# Changing a minibinder against a four helix bundle protein

The target was a four helix bundle protein.

Target sequence: MPFPFEKLDVYHRALSLVDEANKLSLTLKNNVPFSMLDQMNRAALSVPLNISEGCGRWGAKDHIHFFRISRGLVFELVPLIQILQKGGFINSITYQKIYGDLQAIAQMFTGLINSLERKLPVHAT

Starting binder sequence: NKAAVERILRLTFGAIRGLVRKYQRLKEEGSDDKELAEAIANSIQKLIDLAADVLTQAKANKVDLKGLQKQLKALQAEFKKVQN

The predicted pose of the binder on its target:
Amino acid sequence: MPFPFEKLDVYHRALSLVDEANKLSLTLKNNVPFSMLDQMNRAALSVPLNISEGCGRWGAKDHIHFFRISRGLVFELVPLIQILQKGGFINSITYQKIYGDLQAIAQMFTGLINSLERKLPVHAT
Amino acid sequence: NKAAVERILRLTFGAIRGLVRKYQRLKEEGSDDKELAEAIANSIQKLIDLAADVLTQAKANKVDLKGLQKQLKALQAEFKKVQN
């Protein structure tokens, strides 16, 4: 049987973000300091890990807490990607792709958090 | 390469300054968006730590390592004042 978090679209999107970060880091490894690439990869990896931890044996309050942690990690990635773009290390196509993915993931976390905070069917139609 | 390292540090310092100003504005406005304030504070601290690691790794750089380290310490002190 699949784990509960495997049913969440945001979890699979977060896994894709980890892959994007790793691929980008390989492209940049000789042109950008390792500490920056390592922080990018660690922040990206922590997103799905916090989703899975929130969906463990804990209640809705813990789900919200870990979804907020995961969304905060998405926010931390934004300035790193912007520094890379402003420094000329990534082109605008790559930047827009990753930035768009970060926005989409953050919006999905916002939706999940709001839904859990209400405890009710949001759409009674 | 040394030029790329210095450019990353300069851009990182700029990002830290911008986020510290935003954090300060949120506190001055009495914003109740605690998640945004926490995310900004975490980003500032992570960027400070990043800059410190880059400076530690770039020991073979020439001139202004002491100046850059001093600038980082000043930014860290400024952030700490705004947190309190």

Nobody measured binding here: every structure and every effect came from computational prediction.

## 1. A39D and L47M

Our first mutant, with A39D and L47M in the binder's second helix, gave a large predicted loss against the starting design, our initial reference. A39 had rested against the target's F75, which aspartate only grazed. L47 had loosely bordered the target's Q39, P79, L80 and I83, and methionine settled against P79. Placing a charge beside an aromatic ring may have been costly, though we could not separate the two changes.

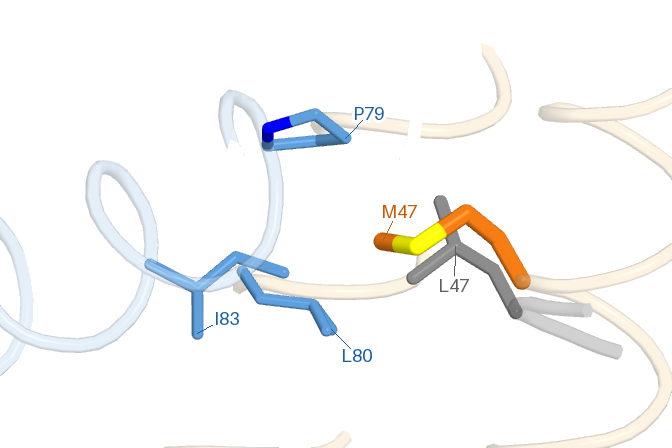
L47M is shown with target P79, L80 and I83, with the old side chain in gray, the new one in orange and target residues in blue. Each close-up shows one of several predicted models, with close polar atoms joined by dashes; the text goes by what most predictions agree on, which may be fewer bonds.

## 2. E35D and N42F

With E35D and N42F, predicted binding was weaker. The shorter aspartate kept glutamate's salt bridges to the target's R68 and R71. At binder position 42, asparagine had brushed target E76, and phenylalanine did little more, skimming G72 and E76. Perhaps a large hydrophobic ring was left with too little to cover it.

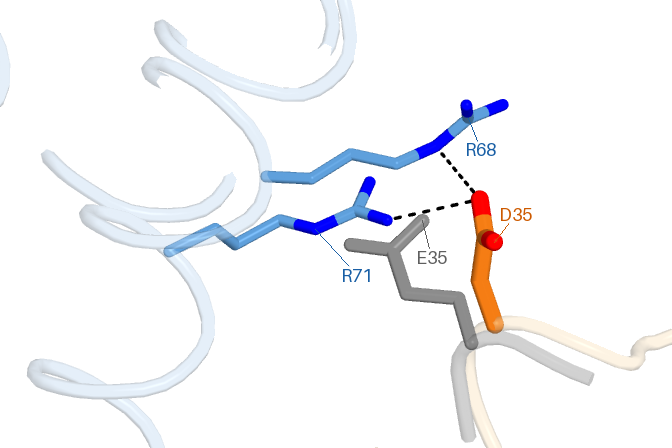
E35D is shown beside the target's R68 and R71.

## 3. V5L, S43E and L47F

Together, V5L, S43E and L47F were predicted to destabilize the complex severely. All three original residues had touched the target only lightly: V5 at P33, S43 at F75 and E76, and L47 around P79. The mutant could not be placed reliably on the target, so we had no new contacts to read. Crowding by phenylalanine and repulsion between glutamate and target E76 were both possibilities.

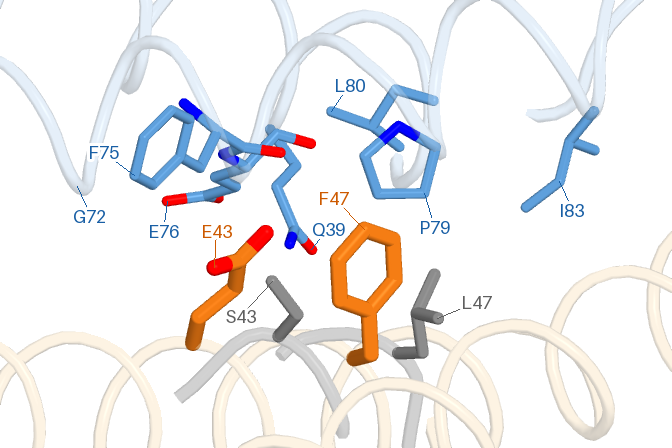
L47F and S43E appear with target Q39, G72, F75, E76, P79, L80 and I83.

## 4. A4G and N42L

A4G with N42L brought a predicted loss. In the binder's first helix, A4 had set its methyl group against the target's F89, and glycine gave up that contact. Leucine at 42 lost even asparagine's faint touch on target E76. Glycine also tends to loosen helices, so either packing or helix stability could have suffered.

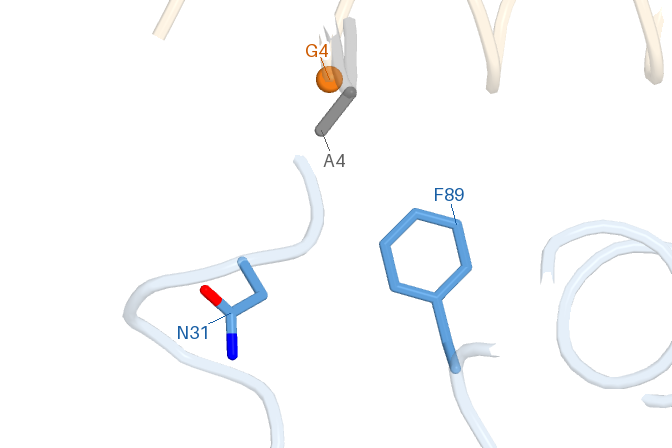
A4G is drawn with the target's N31 and F89.

## 5. E35M and S43D

Predicted binding was much weaker with E35M and S43D. Methionine still lay against the target's R68 but, having no charge, could not keep the salt bridges to R68 and R71. Aspartate at 43, like serine, stayed at the edge of target F75 and E76, putting one acid near another. Binder A15 also came away from target I83. Both changes plausibly worsened the charge match.

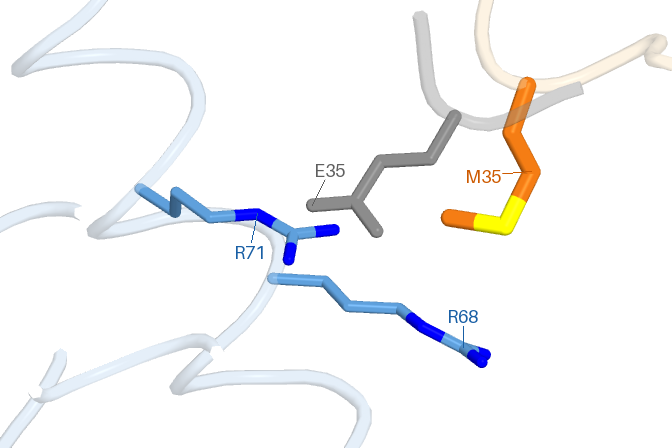
The view shows E35M with target R68 and R71.

## 6. A39K and K46L

The pair A39K and K46L produced a large predicted loss. Lysine at 39 stayed against the target's F75, while leucine at 46 touched target E76 without the old salt bridge. Elsewhere, binder E35 lost its hold on target R68, and binder A15 left target I83. Binder Q57 gained hydrogen bonding to target S35, apparently too little to make up for the lost charge pairing.

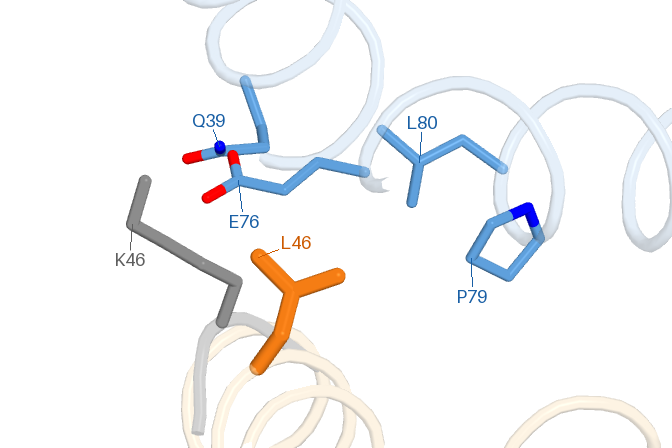
K46L is shown among the target's Q39, E76, P79 and L80.

## 7. R7A, N42Q and S43E

Combining R7A, N42Q and S43E was predicted to destabilize the complex greatly. R7 had donated a hydrogen bond to the backbone of target G87, which an alanine side chain cannot do. Glutamine at 42 found no lasting partner, and glutamate at 43 moved against target P79. Binder A15 lost target I83, and binder E35 lost its packing with R68 and its salt bridge to R71. With disruption on both helices, no single change could be blamed.

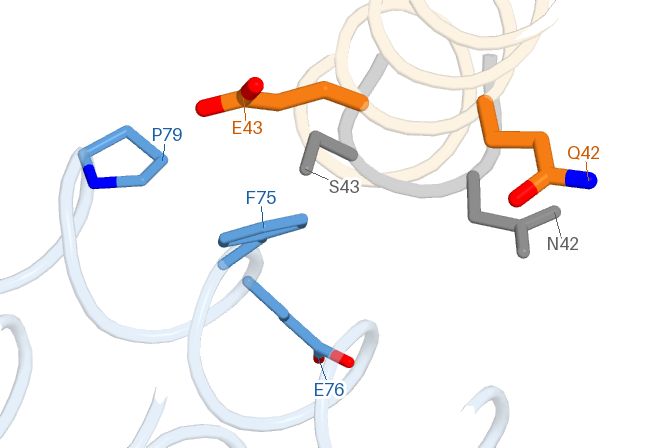
S43E and N42Q appear alongside target F75, E76 and P79.

## 8. A4R, L11I and Q57W

For A4R, L11I and Q57W, predicted binding was far weaker. Arginine kept alanine's contact with the target's F89 and added a hydrogen bond to N31. Isoleucine met target I83 and K86, as leucine had, while tryptophan lost glutamine's light touch on target S35. Binder T12, L19 and L36 even gained contacts, with target I83, P79 and F75 respectively. So the contacts did not explain this result.

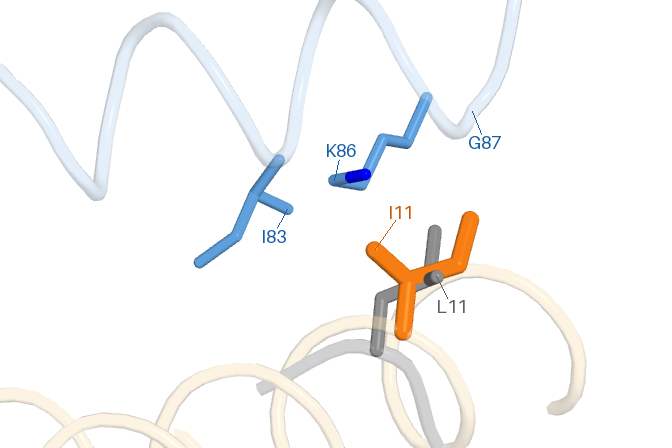
L11I is drawn with the target's I83, K86 and G87.

## 9. V5Q and E35D

V5Q and E35D left predicted binding essentially unchanged, and we kept the reference. Glutamine gave up valine's marginal contact with target P33, and aspartate again paired with target R68 and R71. This suggested that the charge at 35 mattered more than the side chain's length. It also made N42F the likelier source of the loss in mutant 2.

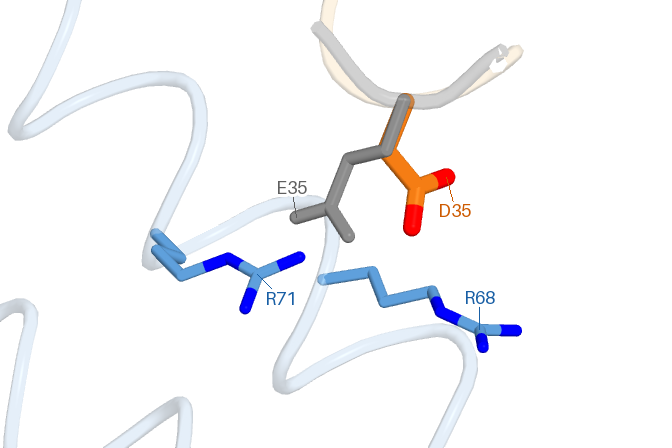
E35D is seen with the target arginines R68 and R71.

## 10. V5K and S43D

A predicted loss followed V5K and S43D. Lysine at 5, like valine, only skimmed the target's P33. Aspartate at 43 lay against target P79, and nearby binder K46 lost its salt bridge to target E76. The new acid may have competed for that lysine or repelled E76. Every mutant so far with an acid at 43 had fared poorly, although each carried other changes.

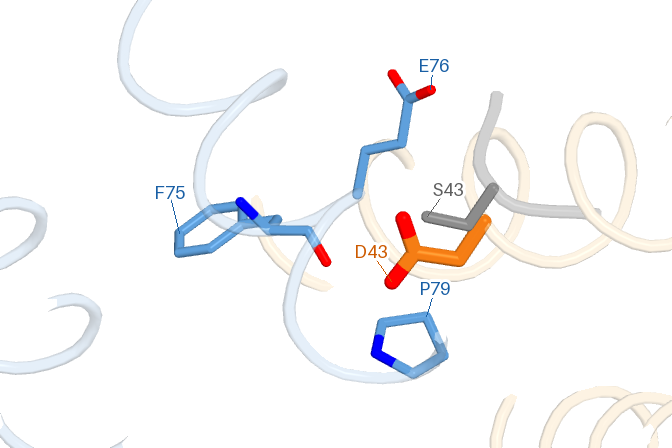
S43D is shown with target F75, E76 and P79.

## 11. A15K, S43I and T56K

A15K, S43I and T56K gave a predicted gain, and this mutant became the reference. A15 had touched the target's I83, whereas lysine reached along P79 and hydrogen-bonded to Q82. Isoleucine turned serine's glancing contact with target F75 into real packing, as suits a hydrophobic side chain beside an aromatic ring. Position 56 stayed clear of the target, and binder T12 picked up target I83. Positions 15 and 43 seemed the likeliest contributors, but neither was tested alone.

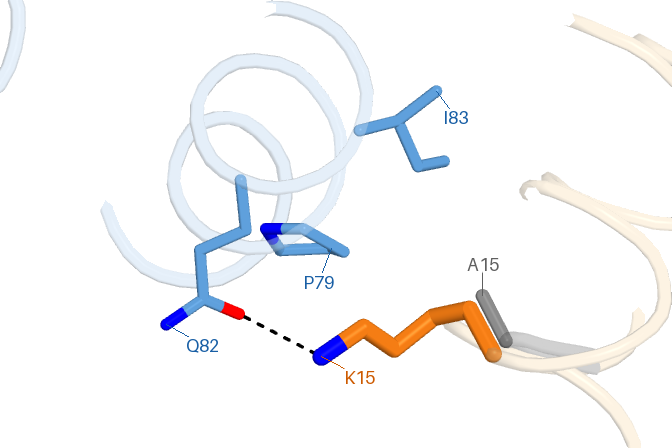
A15K appears with the target's P79, Q82 and I83.

## 12. K15N, L50F and D53A

Against that new reference, K15N, L50F and D53A made predicted binding much weaker. The shorter asparagine touched target I83 but gave up lysine's contact with P79 and its hydrogen bond to Q82. Phenylalanine at 50 met target S35 and M36, just as leucine had, and alanine at 53 lost a faint contact with S35. The missing hydrogen bond offered one explanation, and a poor fit for the rigid ring another.

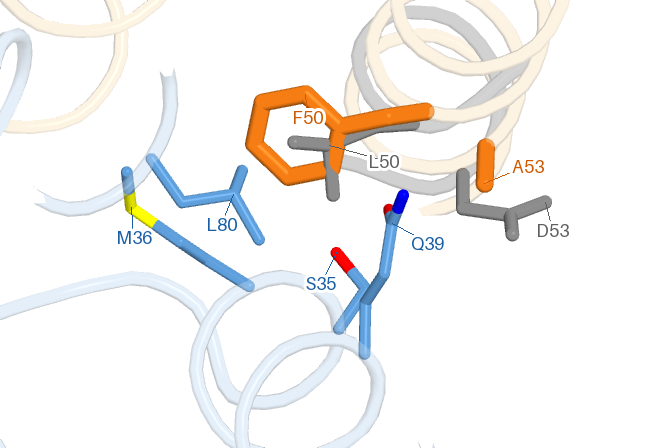
L50F and D53A are drawn with target S35, M36, Q39 and L80.

## 13. A4V, R7M and L50Q

A large predicted loss came with A4V, R7M and L50Q. Valine preserved alanine's contact with target F89. Methionine lay against target G87 and F89 but lacked arginine's hydrogen bond to the G87 backbone. Glutamine at 50 shifted from target S35 and M36 to M36 and Q39, placing a polar amide against methionine. Binder L47 gained contact with target P79, yet the extra packing apparently did not offset these costs.

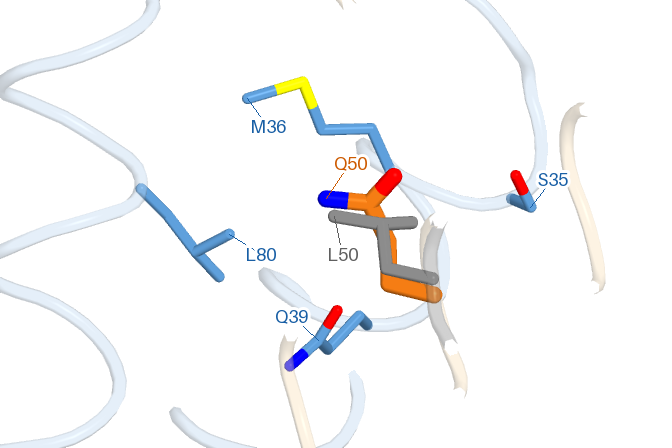
L50Q is shown beside the target's S35, M36, Q39 and L80.

## 14. I43Y and V54A

I43Y and V54A were predicted to destabilize the complex substantially. Tyrosine left the target's F75 to lie against E76 and P79, hydrogen-bonding to the E76 backbone. Alanine still touched target P33, with less bulk than valine. Binder I8 gained target V32, and binder L50 gained Q39 and a backbone hydrogen bond to S35. However, binder T12 lost target I83, and binder E35 lost its salt bridges to R68 and R71. The binder may have shifted at the expense of its charge pairing.

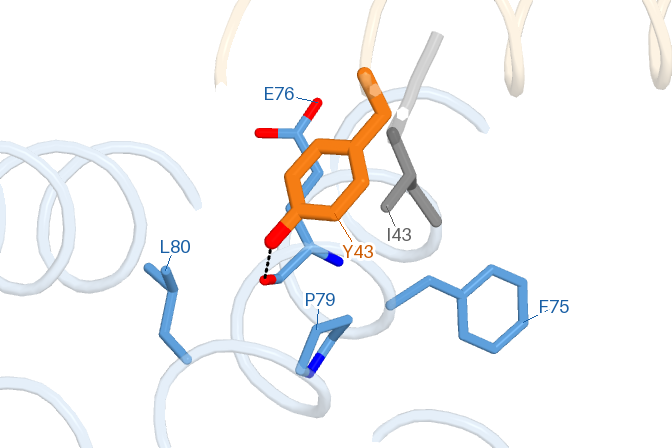
I43Y is seen with target F75, E76, P79 and L80.

## 15. I8V and K15Y

Predicted binding was weaker for I8V with K15Y. Valine kept isoleucine's contacts with the target's P33, M36 and F89, though a smaller side chain may have filled that hydrophobic patch less well. Tyrosine retained the hydrogen bond to target Q82 and spread across P79, Q82, I83 and K86, while binder T12 lost I83. The contacts gave no clear cause for the loss.

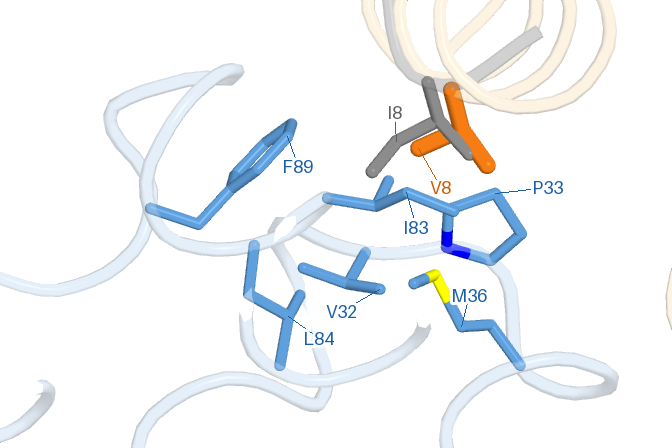
I8V is drawn among the target's V32, P33, M36, I83, L84 and F89.

## 16. L19Y and V54I

L19Y and V54I were predicted to stabilize the complex, so we carried both into a new reference. L19 had made no lasting contact, but tyrosine reached the target's P79, and aromatic rings often sit well against proline. Isoleucine kept valine's contact with target P33 while offering more hydrophobic surface. Binder I8 also picked up target V32, and binder L47 closed onto P79. Fuller packing around the two prolines may have explained the gain.

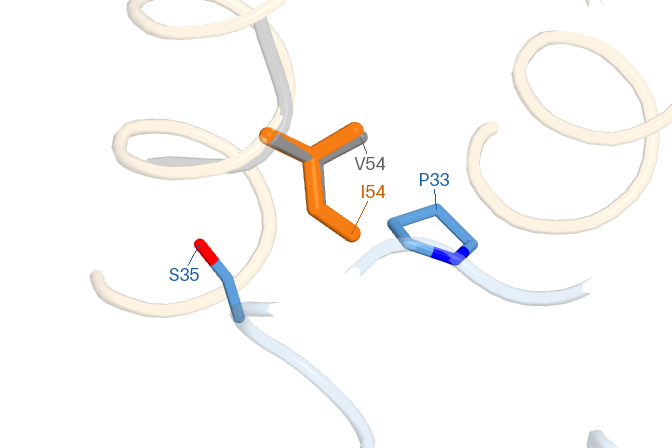
V54I is shown with the target's P33 and S35.

## 17. Y19W and N42G

Y19W with N42G gave a predicted loss, and the reference stood. The bulkier tryptophan only grazed the target's P79, where tyrosine had nestled. Neither asparagine nor glycine at 42 held on to the target, but glycine may have loosened the second helix, where binder E35 lost its salt bridge to target R71.

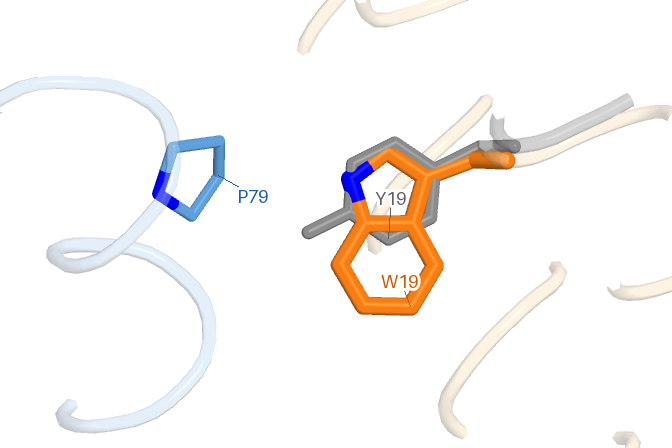
Y19W appears beside target P79.

## What this target wanted from a binder

The best design was mutant 16, carrying A15K, L19Y, S43I, V54I and T56K. Its predicted binding was much stronger than that of the starting design, and its interface was modelled with confidence.

Final binder sequence: NKAAVERILRLTFGKIRGYVRKYQRLKEEGSDDKELAEAIANIIQKLIDLAADILKQAKANKVDLKGLQKQLKALQAEFKKVQN

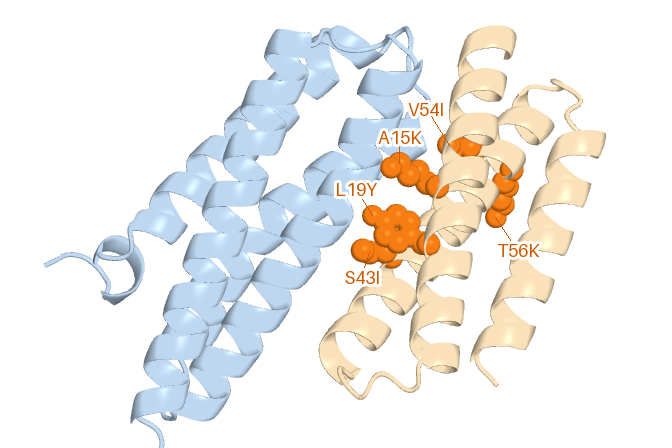
The whole final complex is shown with the target in pale blue, the binder in pale orange and the side chains that differ from the start as orange spheres.

So what did the predictions favor? First came hydrophobic side chains of well-matched size. On the first helix, A4 met the target's F89, I8 covered V32, P33, M36 and F89, L11 lay against I83 and K86, and Y19 reached P79. On the second, A39 and I43 met the target's F75, L47 met P79, L50 covered S35 and M36, and I54 rested on P33.

The predictions also favored specific polar partners. These were an acid at binder position 35, glutamate or apparently aspartate, for target R68 and R71, and lysine at 46 for target E76. Long hydrogen-bond donors completed the set, with binder R7 reaching the backbone of target G87 and binder K15 reaching Q82.

The predictions disfavored mutants with an acid at 43, a charge at 39, glycine in these helices, or those polar partners removed. Mutants with larger rings, such as W19, Y43, F47 or F50, also lost ground, as did every mutant that replaced N42, despite its minimal contact. Because changes always came in groups, these remained inferences about individual positions. Extra contacts alone were a poor guide, and the predicted gains came where packing grew while the salt bridges and hydrogen bonds stayed in place.